# Nanobody designs against a Paenibacillaceae receiver domain protein

The target is the cyclic-phosphate processing Receiver domain-containing protein from Paenibacillaceae.

Target sequence: MYLFMDDYRPCPPGFKLARDADECLLLLHENPISILSLDYDLGPGQPTGKDVAAAIAGKRLYPREIYLHSSSPEGRRAMYELLYANKPEGVTVHNGPIPEERMREIRKGSER

Starting nanobody, numbered sequentially along the chain: EVQLVESGGGLVQAGGSLRLSCVASGITISGNILAWYRQPPGNERDWVATIILFFILYADSVKGRFTVSRDNAKNTLYLQMNSLEPEDTATYYCWDKNNKIWGQGTLVTVSS

A model of the two together, with the target as the first chain:
Amino acid sequence: MYLFMDDYRPCPPGFKLARDADECLLLLHENPISILSLDYDLGPGQPTGKDVAAAIAGKRLYPREIYLHSSSPEGRRAMYELLYANKPEGVTVHNGPIPEERMREIRKGSER
Amino acid sequence: EVQLVESGGGLVQAGGSLRLSCVASGITISGNILAWYRQPPGNERDWVATIILFFILYADSVKGRFTVSRDNAKNTLYLQMNSLEPEDTATYYCWDKNNKIWGQGTLVTVSS
Repeated sequence: MYLFMDDYRPCPPGFKLARDADECLLLLHENPISILSLDYDLGPGQPTGKDVAAAIAGKRLYPREIYLHSSSPEGRRAMYELLYANKPEGVTVHNGPIPEERMREIRKGSER
Repeated sequence: EVQLVESGGGLVQAGGSLRLSCVASGITISGNILAWYRQPPGNERDWVATIILFFILYADSVKGRFTVSRDNAKNTLYLQMNSLEPEDTATYYCWDKNNKIWGQGTLVTVSS
């Protein structure tokens, strides 16, 4: 399963959507996730993507690939440092969004 | 009627402790996504902590000082607050995400 956590952006084709931290953690707990893309900012006065990153690291619930699609450089940095410092072998943490070419590959796979 | 009722707020000196309770009626809170939020005077409501499955998340400002717990037999959510600081002064609300219900709030005032 591919998981996209964002409070307002449309869900990319081939992804499951989580609109907040709670939904993201439920899906991570209930399903094998191979690709996760996290936003940082989930609205004022709410948990952030950093709180999700901390839960992933603390419970060792790492997907194989993690991307960070936040427009906040500080938020993206906070998530990256936390996830990278604790990552198991075989896990890749990207300090950026899913590249367009990767996204096209995923879309083609979901259409077949 | 479904209600969440907070209690245990009051005036406490800095460095002190309080335990807040949130008693649910008309619903069972076992297994629900439950959270504490707080609203400082003249400010917006901010997330404090969430309990979801075996995840317990805390805002950075309270981490290590506050503890969330749940007593399913009493249908009650707790917030143990230790090492209180004047910045913790706020009205504290419990939130049940599954039922989309707020409590009425309980005021905590921390004096220096």

Every structure here is computed, and every verdict on binding comes from a prediction rather than a measurement.

## Design 1: F55I and K97Y

In the starting binder, our first baseline, F55 in CDR2 lies against target L25, A55, K59 and L61. Binder K97 in CDR3 forms salt bridges with target D20 and D22. What happens with isoleucine and tyrosine in their places?

Prediction: Computed binding goes down sharply, and no reliable pose emerges. Tyrosine cannot form the salt bridges and isoleucine covers less surface than a ring, so either swap could be responsible.

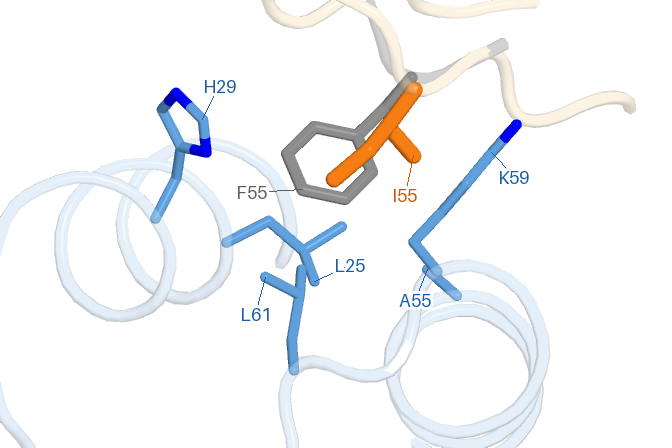
F55I near target L25, A55, K59 and L61, with the old side chain gray, the new one orange and target residues blue. Throughout, dashed lines are the polar contacts of just the one model drawn; the text counts only contacts that most of the models share.

## Design 2: I52T, F54D and F55W

Binder I52 touches target D22 and L26, while F54 meets target H29 and K59. How do polar residues there fare, alongside a larger ring at 55?

Prediction: The design comes out far behind, with its placement uncertain. Burying aspartate may be costly, or tryptophan may be too bulky.

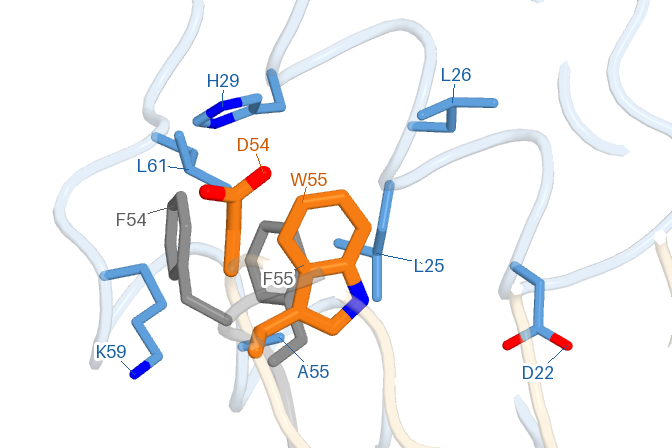
F55W and F54D near target L25, L26, H29 and K59.

## Design 3: F54L, F55L and Y58R

Binder F54 and F55 together span the target from L25 to L61, while Y58 only grazes target D51. What do two leucines and an arginine do?

Prediction: Predicted affinity falls steeply, and the model cannot settle on a pose. Leucine is hydrophobic too, which hints that ring size or shape matters, though the arginine may contribute.

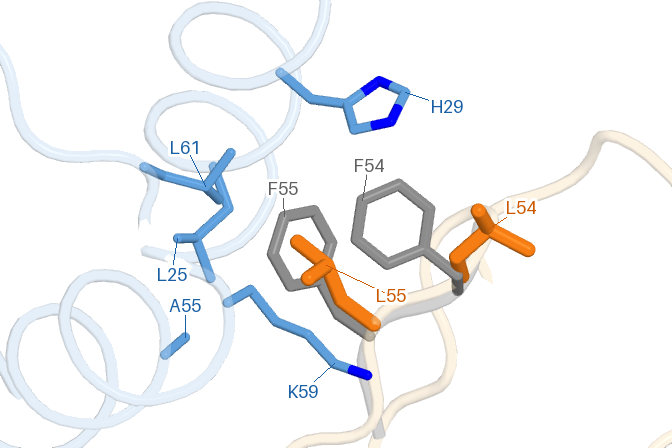
F55L and F54L beside target L25, H29, K59 and L61.

## Design 4: F55Y and K97R

These swaps add a hydroxyl to the binder ring beside target L25, A55, K59 and L61, and change the base paired with target D20 and D22. What is the effect?

Prediction: Computed binding goes up, and this becomes the baseline. Binder Y55 keeps only target K59 and L61, while R97 retains both salt bridges and adds one to target E23. Arginine's broad charged group plausibly suits this acidic cluster, but neither swap is tested alone.

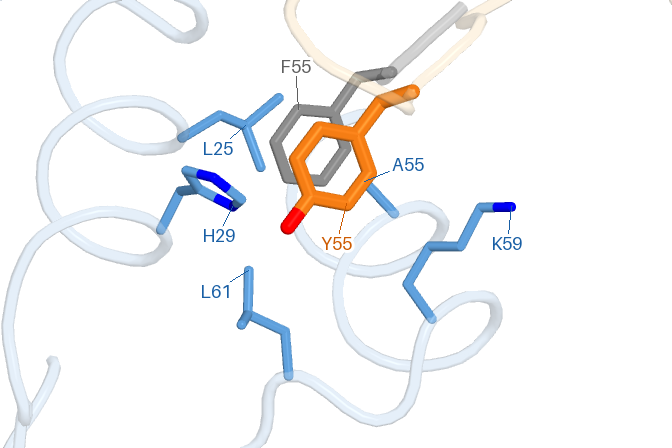
F55Y with target L25, H29, A55, K59 and L61.

## Design 5: L53F and Y55K

Binder L53 rests against target L26 and H29, and Y55 against target K59 and L61. What if 53 gains a ring and 55 a positive charge?

Prediction: The pair is predicted to be strongly deleterious and yields no dependable pose. The new lysine may be repelled by target K59, or the phenylalanine may crowd the helix.

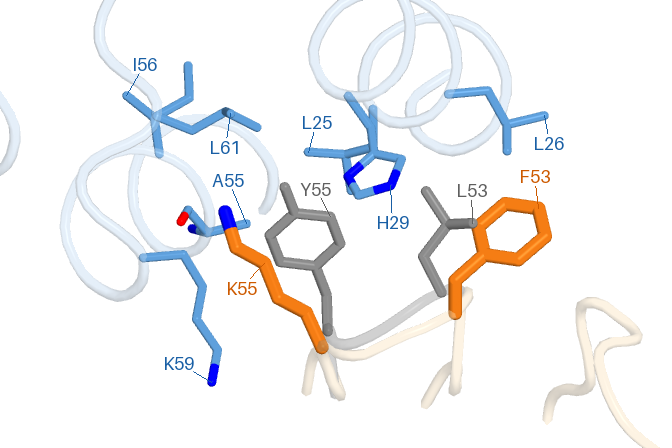
L53F and Y55K, overlaid on the earlier pose, near target L26, H29, K59 and L61.

## Design 6: L53M and Y55M

Can flexible methionines stand in for binder L53, at target L26 and H29, and for Y55, at target K59 and L61?

Prediction: This design also lands far behind, without a convincing docked position. Both residues are nonpolar, so the result suggests that hydrophobicity alone is not enough.

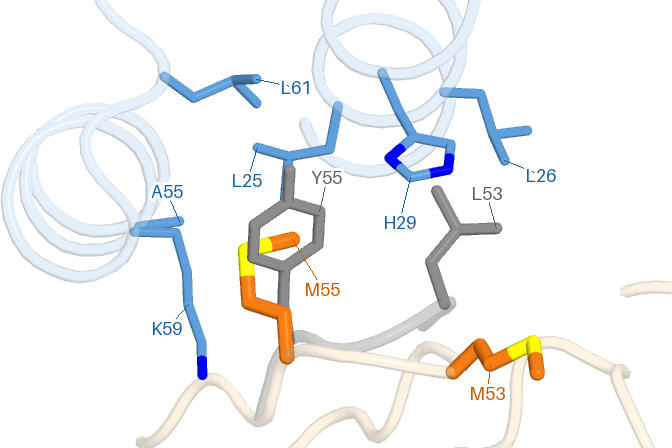
L53M and Y55M, overlaid on the earlier pose, near target L26, H29, K59 and L61.

## Design 7: I52G, L53S and L57I

In the baseline, binder I52 contacts target D22, L25 and L26, L53 contacts target L26 and H29, and L57 contacts target L25. What follows from shrinking the first two and reshaping the third?

Prediction: Predicted affinity rises, and all three swaps carry forward. Binder G52 and S53 make no consistent contact, and I57 only brushes target D51 and A55. However, binder F54 gains target L25 and L26, and Y55 leaves target K59 and L61 to hydrogen-bond with target D22. Binder R97 loses its bridge to target E23. The smaller residues may free CDR2 to seat its rings differently.

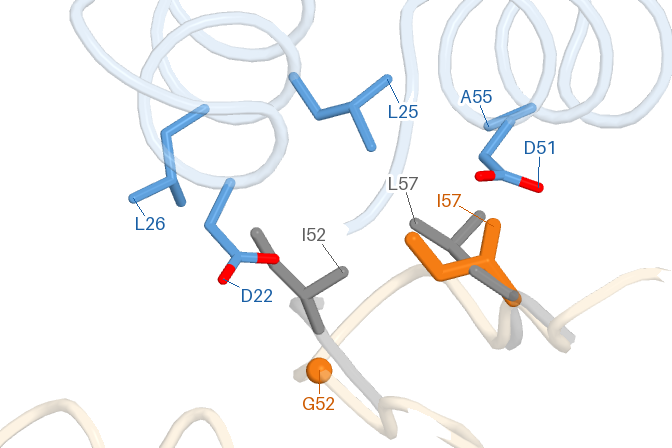
L57I and I52G among target D22, L25, L26, D51 and A55.

## Design 8: I57L and Y58I

Binder I57 lightly touches target D51 and A55, and Y58 skims target D51. What comes of restoring leucine at 57 and putting isoleucine at 58?

Prediction: The design comes out ahead and is the new baseline. Binder L57 regains target L25, Y55 now also leans against target D22, and I58 stays peripheral. Leucine's branching, farther from the backbone, may fit target L25 better, although the swap at 58 could share the credit.

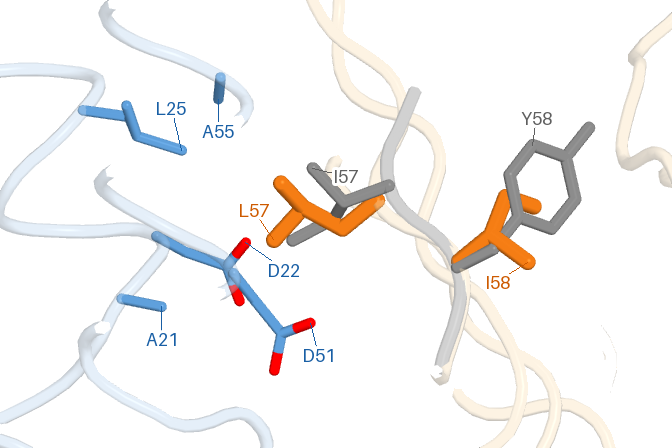
I57L and Y58I near target D22, L25, D51 and A55.

## Design 9: I33K and F54L

Binder I33 in CDR1 sits against target D22 and L26, and F54 now covers target L25, L26, H29 and L61. How do lysine and leucine compare?

Prediction: Computed binding drops a long way, leaving the pose unresolved. Lysine might pair with target D22, but it probably suits target L26 poorly, and leucine offers less surface than the ring.

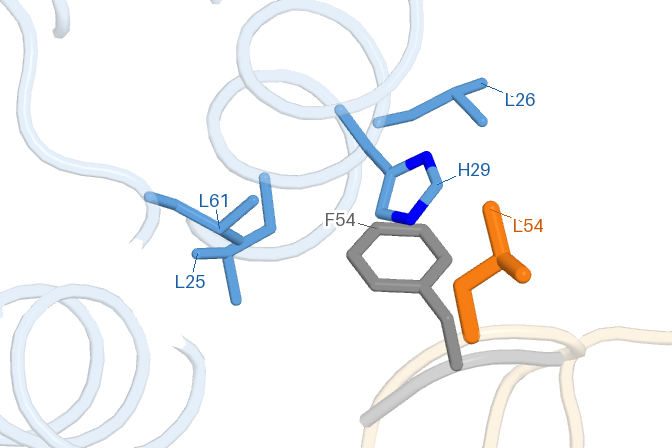
F54L facing target L25, L26, H29 and L61.

## Design 10: Y55I and I58N

Binder Y55 hydrogen-bonds to target D22 and nestles against it and target L25, while I58 hardly reaches target D51. What do isoleucine and asparagine bring?

Prediction: The swaps are predicted to be highly deleterious, and no trustworthy complex forms. Isoleucine lacks both ring and hydroxyl, making it the likelier cause.

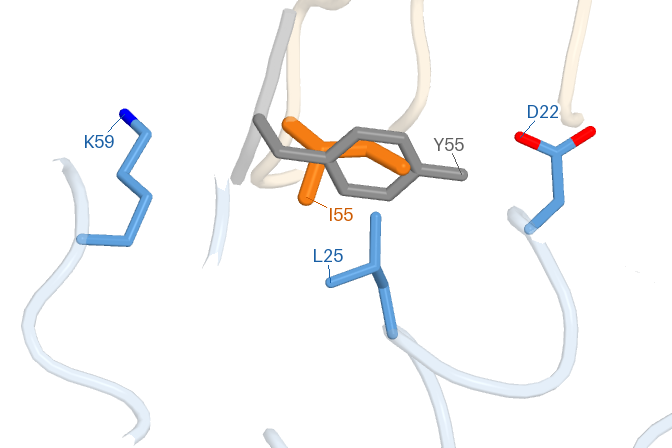
Y55I near target D22, L25 and K59.

## Design 11: F54V and I58H

Binder F54 spans target L25, L26, H29 and L61, and I58 lies at the edge of target D51. How does the binder respond to valine and histidine?

Prediction: Predicted affinity falls heavily. Binder V54 retains only target H29, and H58 remains marginal. Valine appears too short to reach the target's leucines.

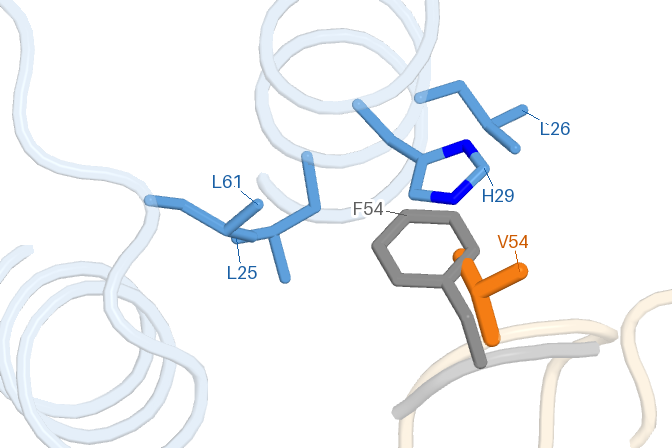
F54V with target L25, L26, H29 and L61.

## Design 12: F54V and Y55E

Binder F54 covers the target's leucines and H29, and Y55 engages target D22 and L25. What happens when valine and glutamate replace the two rings?

Prediction: The design trails the baseline by a wide margin and has no reliable pose. Besides the likely loss of packing, glutamate may be repelled by target D22.

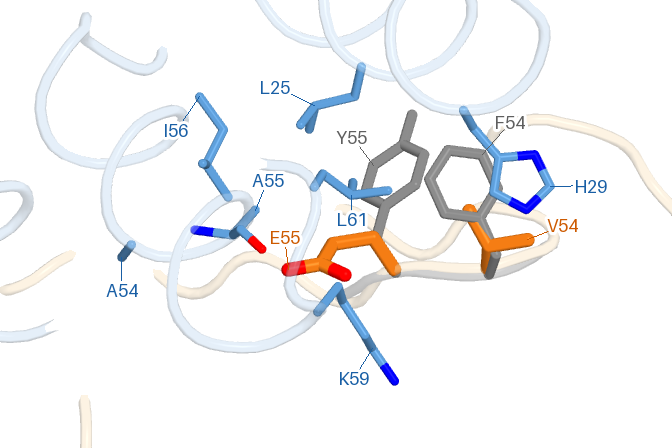
F54V and Y55E, overlaid on the earlier pose, near target L25, H29, K59 and L61.

## Design 13: I33V and F54L

Binder I33 and F54 both touch target L26, with I33 also meeting target D22 and F54 meeting target L25, H29 and L61. What do smaller hydrophobic residues do here?

Prediction: Computed binding goes down substantially. Binder V33 keeps only target D22, and L54 only target H29. Both lose target L26, so even these conservative swaps seem to leave the hydrophobic patch poorly covered.

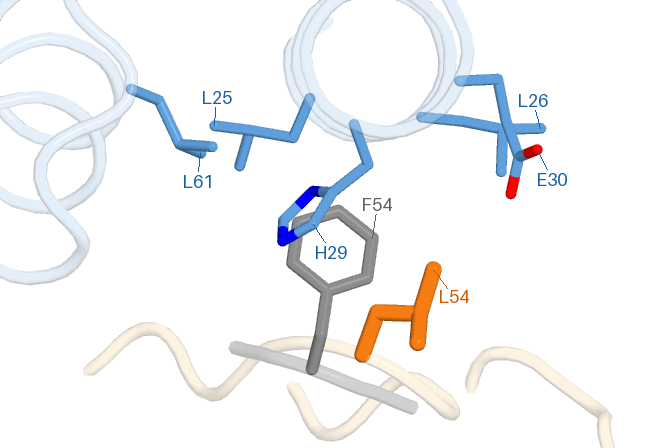
F54L beside target L25, L26, H29 and L61.

## Design 14: I33V and R97Y

Binder I33 contacts target D22 and L26, and R97 forms salt bridges with target D20 and D22. How do valine and tyrosine fare?

Prediction: This pair comes out far behind, and its docking is uncertain. As in design 1, losing the positive charge at 97 is a plausible cause, though the shorter valine may add to it.

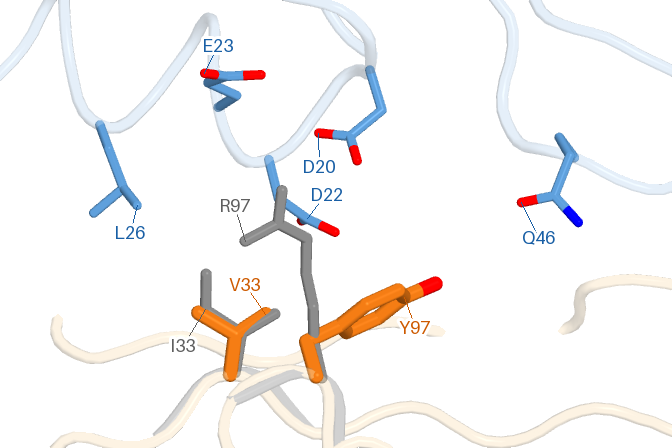
R97Y and I33V, overlaid on the earlier pose, near target D20, D22, E23 and L26.

## Design 15: I33L, Y55R and L57M

Binder I33 meets target D22 and L26, Y55 meets target D22 and L25, and L57 meets target L25. What is the effect of leucine, arginine and methionine, respectively?

Prediction: Predicted affinity falls markedly, with no clear pose. Arginine could in principle pair with target D22, but may not replace the ring's packing. The three effects cannot be separated.

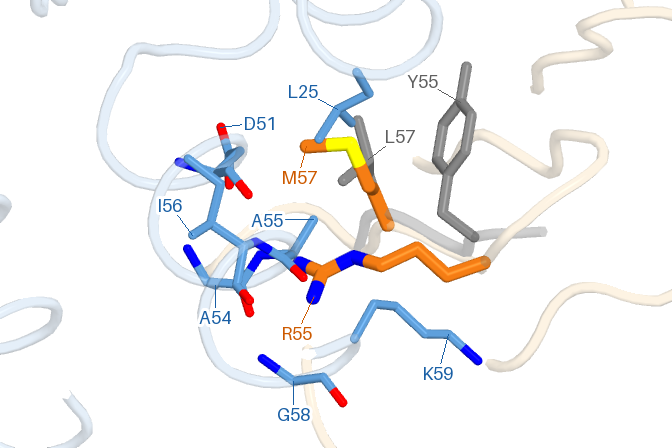
Y55R and L57M, overlaid on the earlier pose, near target L25, D51, A55 and K59.

## Design 16: F54N, L57V and R97K

Binder F54 and L57 share target L25, and R97 bridges target D20 and D22. What follows from a polar residue at 54, a shorter one at 57 and a return to lysine at 97?

Prediction: The set is predicted to be very deleterious, and the binder finds no secure placement. Lysine makes both bridges in the starting design, so weaker hydrophobic packing is the likelier explanation.

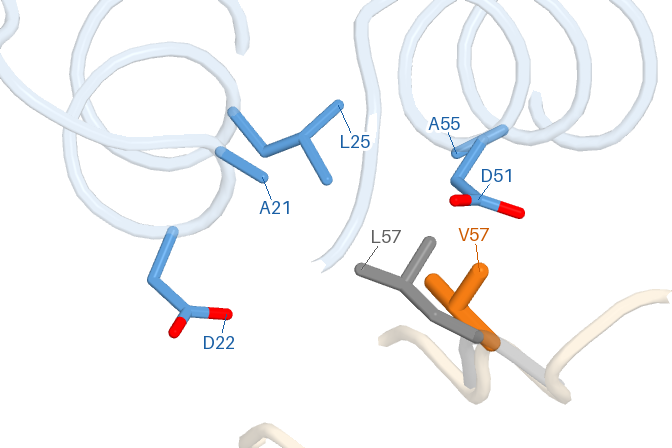
L57V, overlaid on the earlier pose, near target D22, L25, D51 and A55.

## Design 17: Y55R and L57I

Binder Y55 and L57 both lie against target L25, and Y55 also hydrogen-bonds to target D22. How do arginine and isoleucine perform together?

Prediction: Computed binding goes far down, and the pose is unreliable. Isoleucine at 57 is tolerated in design 7, so suspicion falls mainly on the loss of tyrosine.

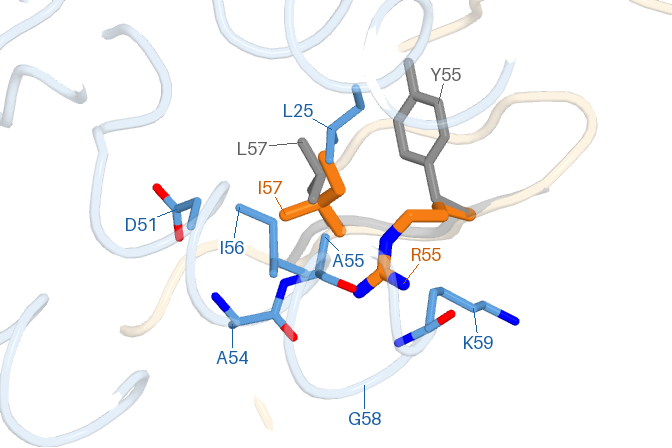
L57I and Y55R, overlaid on the earlier pose, near target L25, D51, A55 and K59.

## The final design

Design 8 is the best overall. It carries I52G, L53S, F55Y, Y58I and K97R, and comes out far ahead of the start in the prediction, with a confidently modelled interface.

Final sequence: EVQLVESGGGLVQAGGSLRLSCVASGITISGNILAWYRQPPGNERDWVATIGSFYILIADSVKGRFTVSRDNAKNTLYLQMNSLEPEDTATYYCWDRNNKIWGQGTLVTVSS

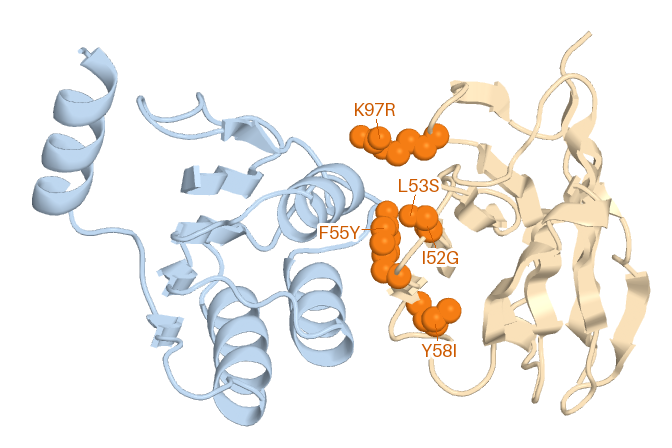
The final complex, with the target pale blue, the binder pale orange and side chains that differ from the start as orange spheres.

## What this target wants

The predictions favor two aromatic residues in CDR2: phenylalanine at binder 54, over target L25, L26, H29 and L61, and tyrosine at 55, hydrogen-bonded to target D22. Binder I33 and L57 complete the packing at target L26 and L25, and small residues at 52 and 53 may help the rings settle. Binder 97 is best kept positive, with arginine facing target D20 and D22.

Three framework residues, never varied, keep their contacts in the final design. Binder Y37 hydrogen-bonds to target Q46, W47 makes a backbone hydrogen bond with target G45 and lies against target Q46, P47 and D51, and D60 pairs with target K50.

The predictions argue against aliphatic or charged replacements for either ring, a small polar residue at 54, tryptophan at 55, changes to I33 and loss of the charge at 97. Because every design combines swaps, these preferences are inferred from recurring patterns.